Scientist: The starting design is a nanobody against a transcriptional regulator from Actinomycetota.

The target is: MAEFEVVRQIVIAAEPARVHALINDFHNWVEWSPWEDLDPELRRMYSGPDAGVGARYAWEGNRKAGRGTMQITSSTDQEIRITLDFEKPFKSSNNVVFTIMPAEAGGTQVVWRMNGEQRGLMALMGKVISMDSLIGKDFEKGLGRLRVAAEAAPA

The nanobody is: QVQLQESGGGLVQPGGSLRLSCAASGFTFSNSDMSWVRQAPGEGREWVSYIRGSSGRTYYARSVKGRFTIARDNVKNTLYLLMDSLKSDDTAVYYCARISFTGSLYIRNYHWGQGTQVTVSS

Predicted structure:
């Protein structure tokens, strides 16, 4: 059993509340999630509150998009915690934390952290292909899209 | 092998309109994220607009929202920028770019055209 952590961060030229709203409501993830656009026929299901603690999202798509669920378990102005369960392509359960803080030079610093565990053959695969390399690129893509969405003129 | 060729620039009066085109080849255009950027004389490059490859979602800088429209034709492999209500401060060389969201900046325009000049003058 091997534990892993993936961390990426970005500074966004927008107010913290604007950035927070894009993360705190799963309906807004189509604007920035790195896993959007992988399947044009992606099935999205929303349940619980529309936003914040208890909000739940489930997706089912093709081999690239996979299948899984997310639930917001904690949400403050500065931190959003999410349980992320993948069923496909590989079954895993992960803890996700977004930290949202005013940046020193202006704007908003966002830190996207995920922790999980690898088991069996997946732990061996992790030694050859790091989870940081695989998932970190997705985080970079998502944070880049989040920046564009938050900084762009409102729709 | 990637090629981007901008066209459609010219001289126009304030309040006028132009349509810029960007012919793309050497890559799969229909699933590539694309952008327009501009560079005024003596200035750095300024992001103008962005369009997602698969979803077609569009985003605009605050300075052009409501006046400019980004569009794509995946059959002709062509990106467009429809510019209305042009102002003198829109004067710049306009570049078509292919976007990547990898590397240290998380947004990188990494294939550029030669540019097309837009001049808005009374």

How does it sit?

Colleague: Every structure and outcome here is computed, and none has been tested by experiment. Numbering runs sequentially along each chain and follows no antibody scheme.

The binder lies mainly across the target's helices. Its D33, R52 and R57 form salt bridges with the target's R145, D37 and E31, respectively. Binder Y50, Y59 and F101 cover the helix around target V148, while framework residues meet target A152 and A153. In CDR3, Y106 reaches a target strand at Q9 and I10.

Scientist: What does the first step, R52S/Y106Q, do?

Colleague: It is predicted to weaken binding greatly. R52, in CDR2, pairs with target D37 and hydrogen-bonds to the backbone of V30 and E31, while binder Y106 rests on target I10 and E140. With both replaced, the binder cannot be placed reliably, and the blame cannot be divided. The start remains the incumbent, the best design so far.

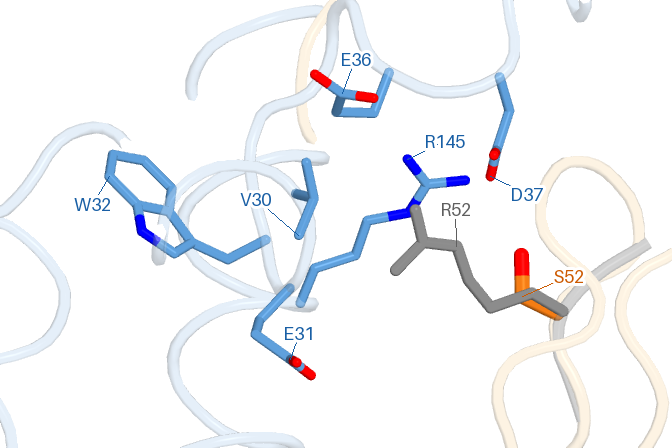
R52S overlaid on the earlier pose near target V30, E31, D37 and R145, with the old side chain gray, the new one orange and target residues blue. Each close-up shows one of several predicted models, with close polar atoms joined by dashes; the text goes by what most predictions agree on, which may be fewer bonds.

Scientist: How about N31S/S54G?

Colleague: Predicted affinity rises sharply, and this becomes the incumbent. Position 31, in CDR1, has no lasting target contact either way. In CDR2, glycine gives up most of S54's packing against target D37, but the neighboring S55 gains hydrogen bonds to D37 through both backbone and side chain. Glycine's flexibility may let the loop settle around the carboxylate, though neither mutation is tested alone.

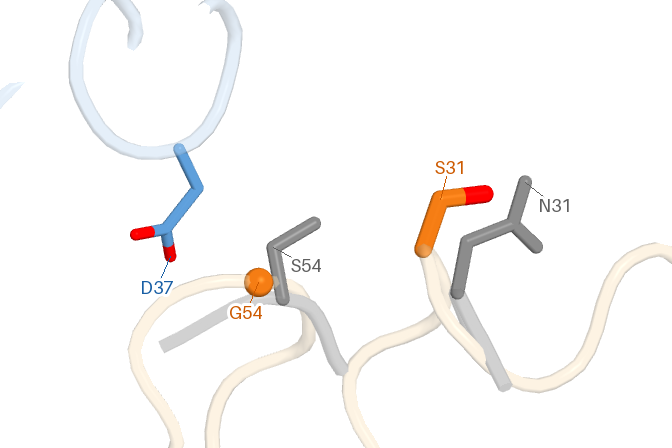
S54G and N31S, shown with target D37.

Scientist: And R52S by itself?

Colleague: It comes out far behind in the prediction, with no dependable pose. Serine presumably cannot replace a long, positive side chain that reaches both target D37 and the backbone of V30 and E31.

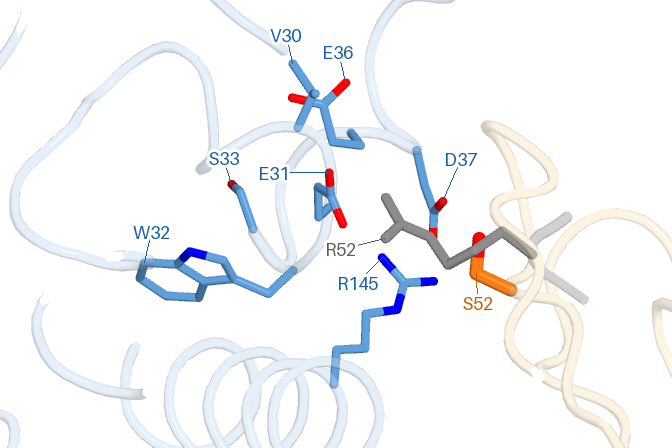
R52S among target V30, E31, D37 and R145.

Scientist: What happens with G103D/R108Q in CDR3?

Colleague: Predicted affinity is about level, so the incumbent stays. Position 103 only grazes target E140 before and after, and glutamine removes a positive charge near target R147. Binder R62 and F101 gain packing on target P154 and E140, respectively, without a clear net benefit.

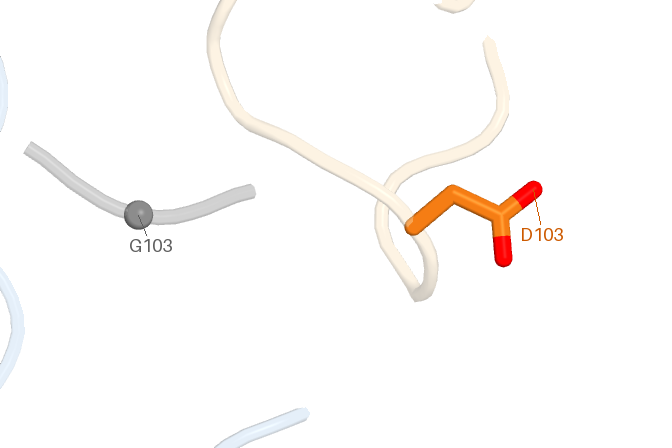
G103D, with the old binder overlaid on the new pose.

Scientist: What about G103P?

Colleague: That is computed to be unfavorable. Proline presses against target E140 more than glycine does, but binder Y106 loses its packing on target I10. A stiffer loop may gain one contact at the expense of the other.

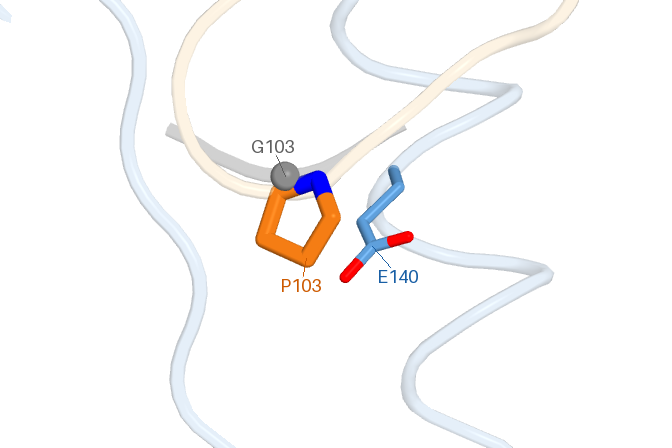
G103P beside target E140.

Scientist: How does R57Y fare in CDR2?

Colleague: Predicted affinity falls steeply. Arginine lies against target V30 and forms a salt bridge with E31. Tyrosine cannot supply that charge, which may be why no convincing pose emerges.

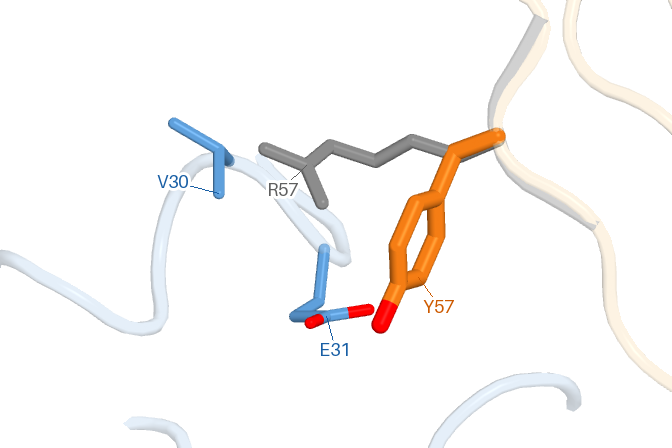
R57Y overlaid on the earlier pose, with target V30 and E31.

Scientist: And Y106G?

Colleague: It is predicted to weaken binding. The incumbent's tyrosine rests on target I10, which glycine hardly reaches. The ring probably provides useful cover for that hydrophobic side chain.

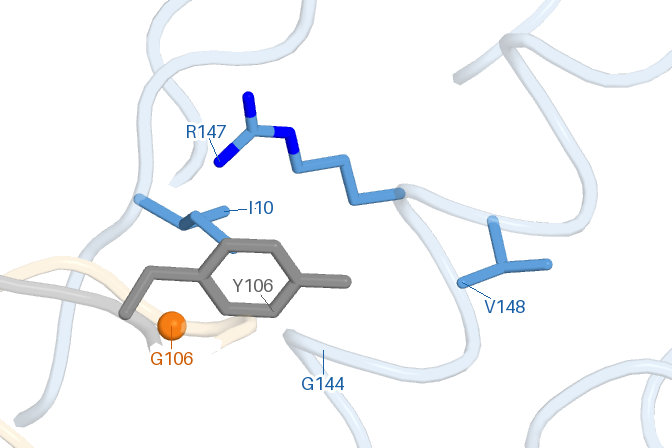
Y106G with target I10, G144, R147 and V148.

Scientist: What does D33Y do in CDR1?

Colleague: It is computed to be strongly unfavorable, and the binder's placement becomes uncertain. D33 sits near the like charge of target D37 but also pairs with target R145. That salt bridge seems worth more than any relief from repulsion.

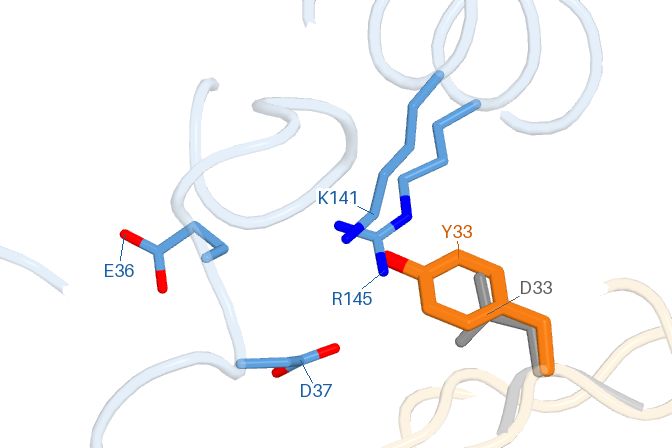
D33Y overlaid on the earlier pose, with target E36, D37, K141 and R145.

Scientist: And D33L/Y59H?

Colleague: The pair lands far behind in the prediction, without a trustworthy pose. Leucine cannot form the salt bridge to target R145. Y59, in CDR2, hydrogen-bonds to target E31 and lies across V148, A149 and A152, a span that the smaller histidine may not cover. This step does not isolate the cost of Y59H.

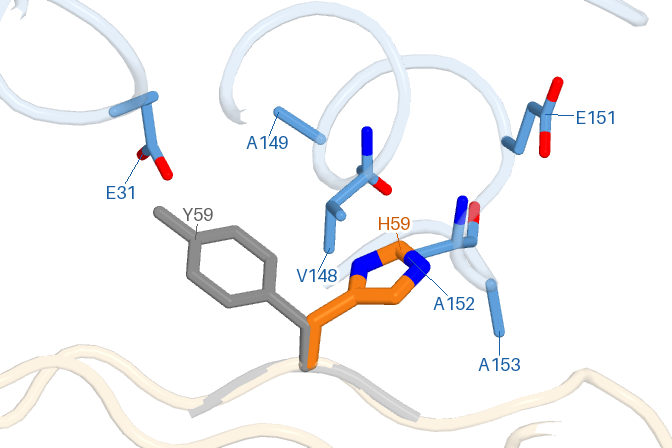
Y59H overlaid on the earlier pose, near target E31, V148, A149 and A152.

Scientist: What comes of R108L/N109S?

Colleague: Predicted affinity falls a long way. Leucine removes the like charge near target R147, but neither new CDR3 residue holds a contact with the target, and N109 has none to lose. The contacts do not explain this drop.

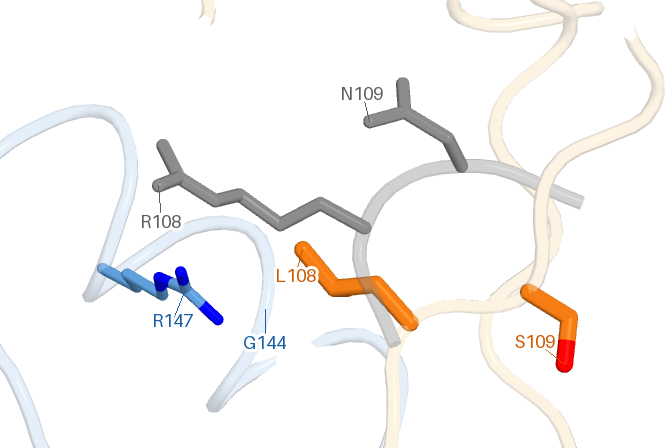
R108L and N109S near target G144 and R147, with the old binder overlaid on the new pose.

Scientist: How about G54K?

Colleague: It is predicted to weaken binding severely, leaving no reliable pose. G54 just brushes target D37, so lysine might look like a natural partner for that acid. The loop may instead need the small size or backbone freedom of glycine.

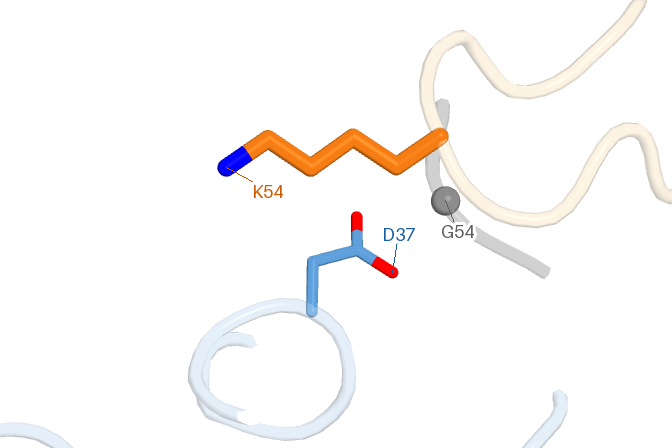
G54K beside target D37.

Scientist: What does I99V do?

Colleague: It comes out far ahead in the prediction and joins N31S/S54G in the incumbent. Neither side chain at this CDR3 position contacts the target consistently, and the one addition elsewhere puts binder R62 near the like charge of target R18. That does not account for the gain. Valine, one carbon smaller, might help the loop pack within the binder, but this is conjecture.

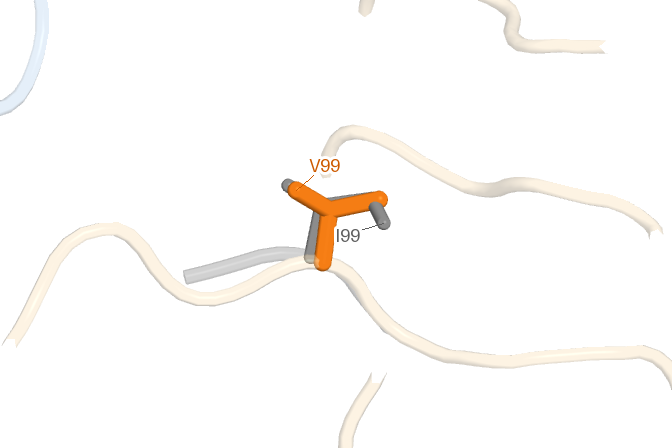
A close-up of I99V in the binder.

Scientist: And S55Y/I107L?

Colleague: The combination is computed to be highly unfavorable. Tyrosine loses the hydrogen bonds that S55 makes to target D37. In CDR3, I107 has no persistent contact in this incumbent, and leucine only skims target G144 and R147. Framework W47 also loses its packing on target V148. The missing hydrogen bonds are a plausible cause, though either mutation could contribute.

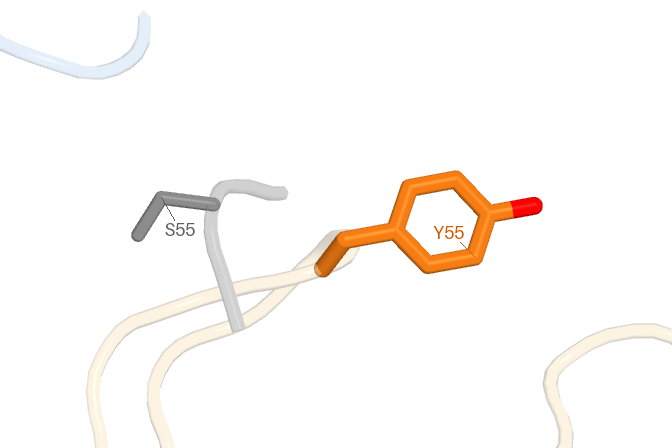
S55Y, with the old binder overlaid on the new pose.

Scientist: How does R52N/I107A compare?

Colleague: Predicted affinity falls heavily. Asparagine still lies against target R145 but loses the salt bridge to D37 and the bonds to the backbone of V30 and E31. Binder S55 also lets go of target D37, and binder W47 leaves target V148. Binder R57 gains a hydrogen bond to the backbone of target V30, and the new alanine grazes target R147, apparently too little to compensate. This agrees with R52S, although I107A may share the cost.

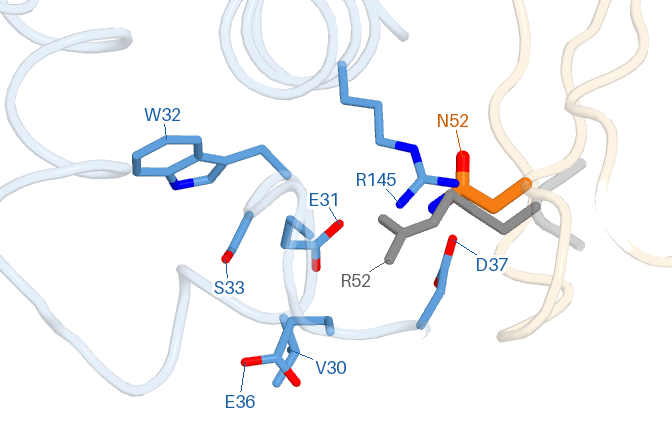
R52N among target V30, E31, D37 and R145.

Scientist: What about D33Q?

Colleague: It trails far behind in the prediction, and its pose is unresolved. Glutamine can form hydrogen bonds but lacks the charge to pair with target R145. Together with D33Y, this suggests that the site needs aspartate's charge, its short reach, or both.

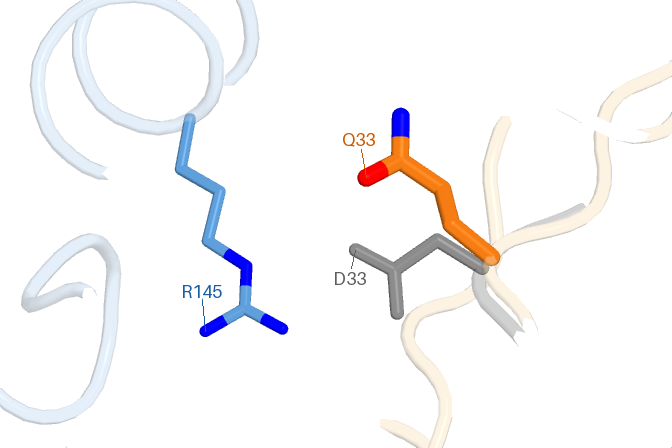
D33Q overlaid on the earlier pose, beside target R145.

Scientist: And R57Q/Y106F?

Colleague: Together they are predicted to weaken binding greatly, with no clear placement on the target. Glutamine removes the charge that pairs with target E31. In this incumbent, Y106 lies against target R8, Q9, I10 and E140 and hydrogen-bonds to the Q9 backbone. Phenylalanine keeps the ring but lacks the hydroxyl for that bond, so either loss could matter.

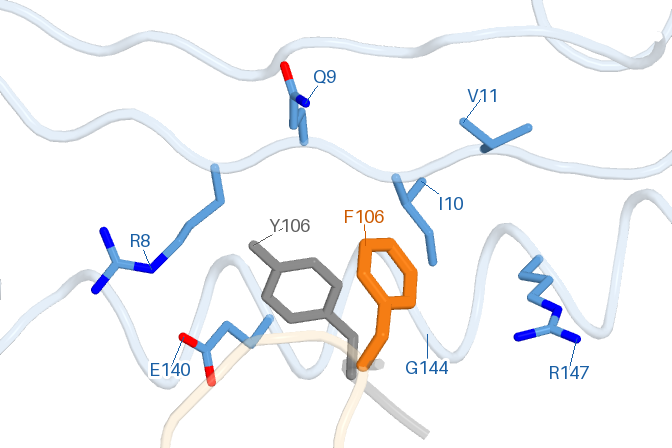
Y106F overlaid on the earlier pose, near target R8, Q9, I10 and E140.

Scientist: What does R57Y do with V99 in place?

Colleague: It is again computed to be strongly unfavorable and gives no dependable pose. Arginine's packing on target V30 and salt bridge to E31 appear to matter in both backgrounds.

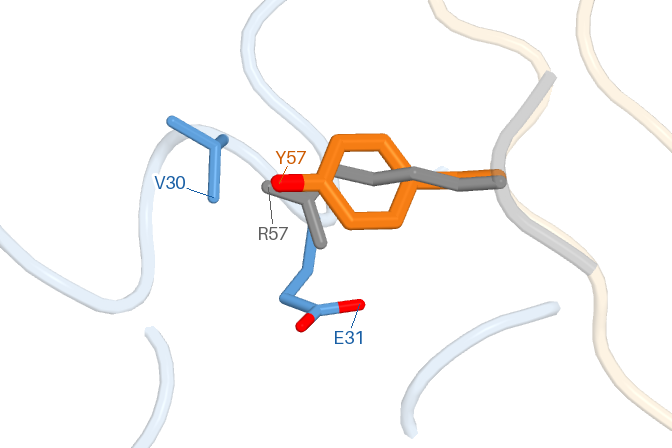
R57Y superimposed on the earlier pose, beside target V30 and E31.

Scientist: Which design is best overall?

Colleague: N31S/S54G/I99V, which comes out far ahead of the start in the prediction and has a confidently modelled interface.

Its sequence is: QVQLQESGGGLVQPGGSLRLSCAASGFTFSSSDMSWVRQAPGEGREWVSYIRGGSGRTYYARSVKGRFTIARDNVKNTLYLLMDSLKSDDTAVYYCARVSFTGSLYIRNYHWGQGTQVTVSS

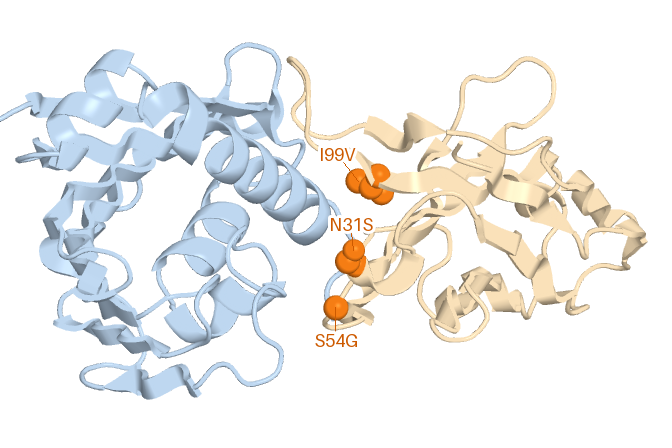
The whole final complex, with the target pale blue, the binder pale orange and the side chains that differ from the start as orange spheres.

Scientist: So what does this target want from a binder?

Colleague: The predictions favor matched charges: aspartate at binder position 33 for target R145, arginine at 52 for target D37 and the nearby backbone, and arginine at 57 for target E31. They also favor small residues beside target D37, with binder G54 next to a hydrogen-bonding S55.

Around those polar contacts, the best model has aromatic cover. Binder W47, Y50, Y59 and F101 lie along the target from K141 to A152, though none is tested alone, and binder Y60 makes a backbone hydrogen bond with target A153. Tyrosine at binder position 106 covers target I10 and is preferred to glycine. Valine is preferred to isoleucine at 99, despite making no lasting contact.

The predictions argue against neutral replacements at binder positions 33, 52 and 57, lysine at 54, proline at 103, and the pairs S55Y/I107L and R108L/N109S. A nearby like charge is not enough reason to replace a residue: D33 and R52 each sit beside one, and every variant that replaces either has much lower predicted affinity.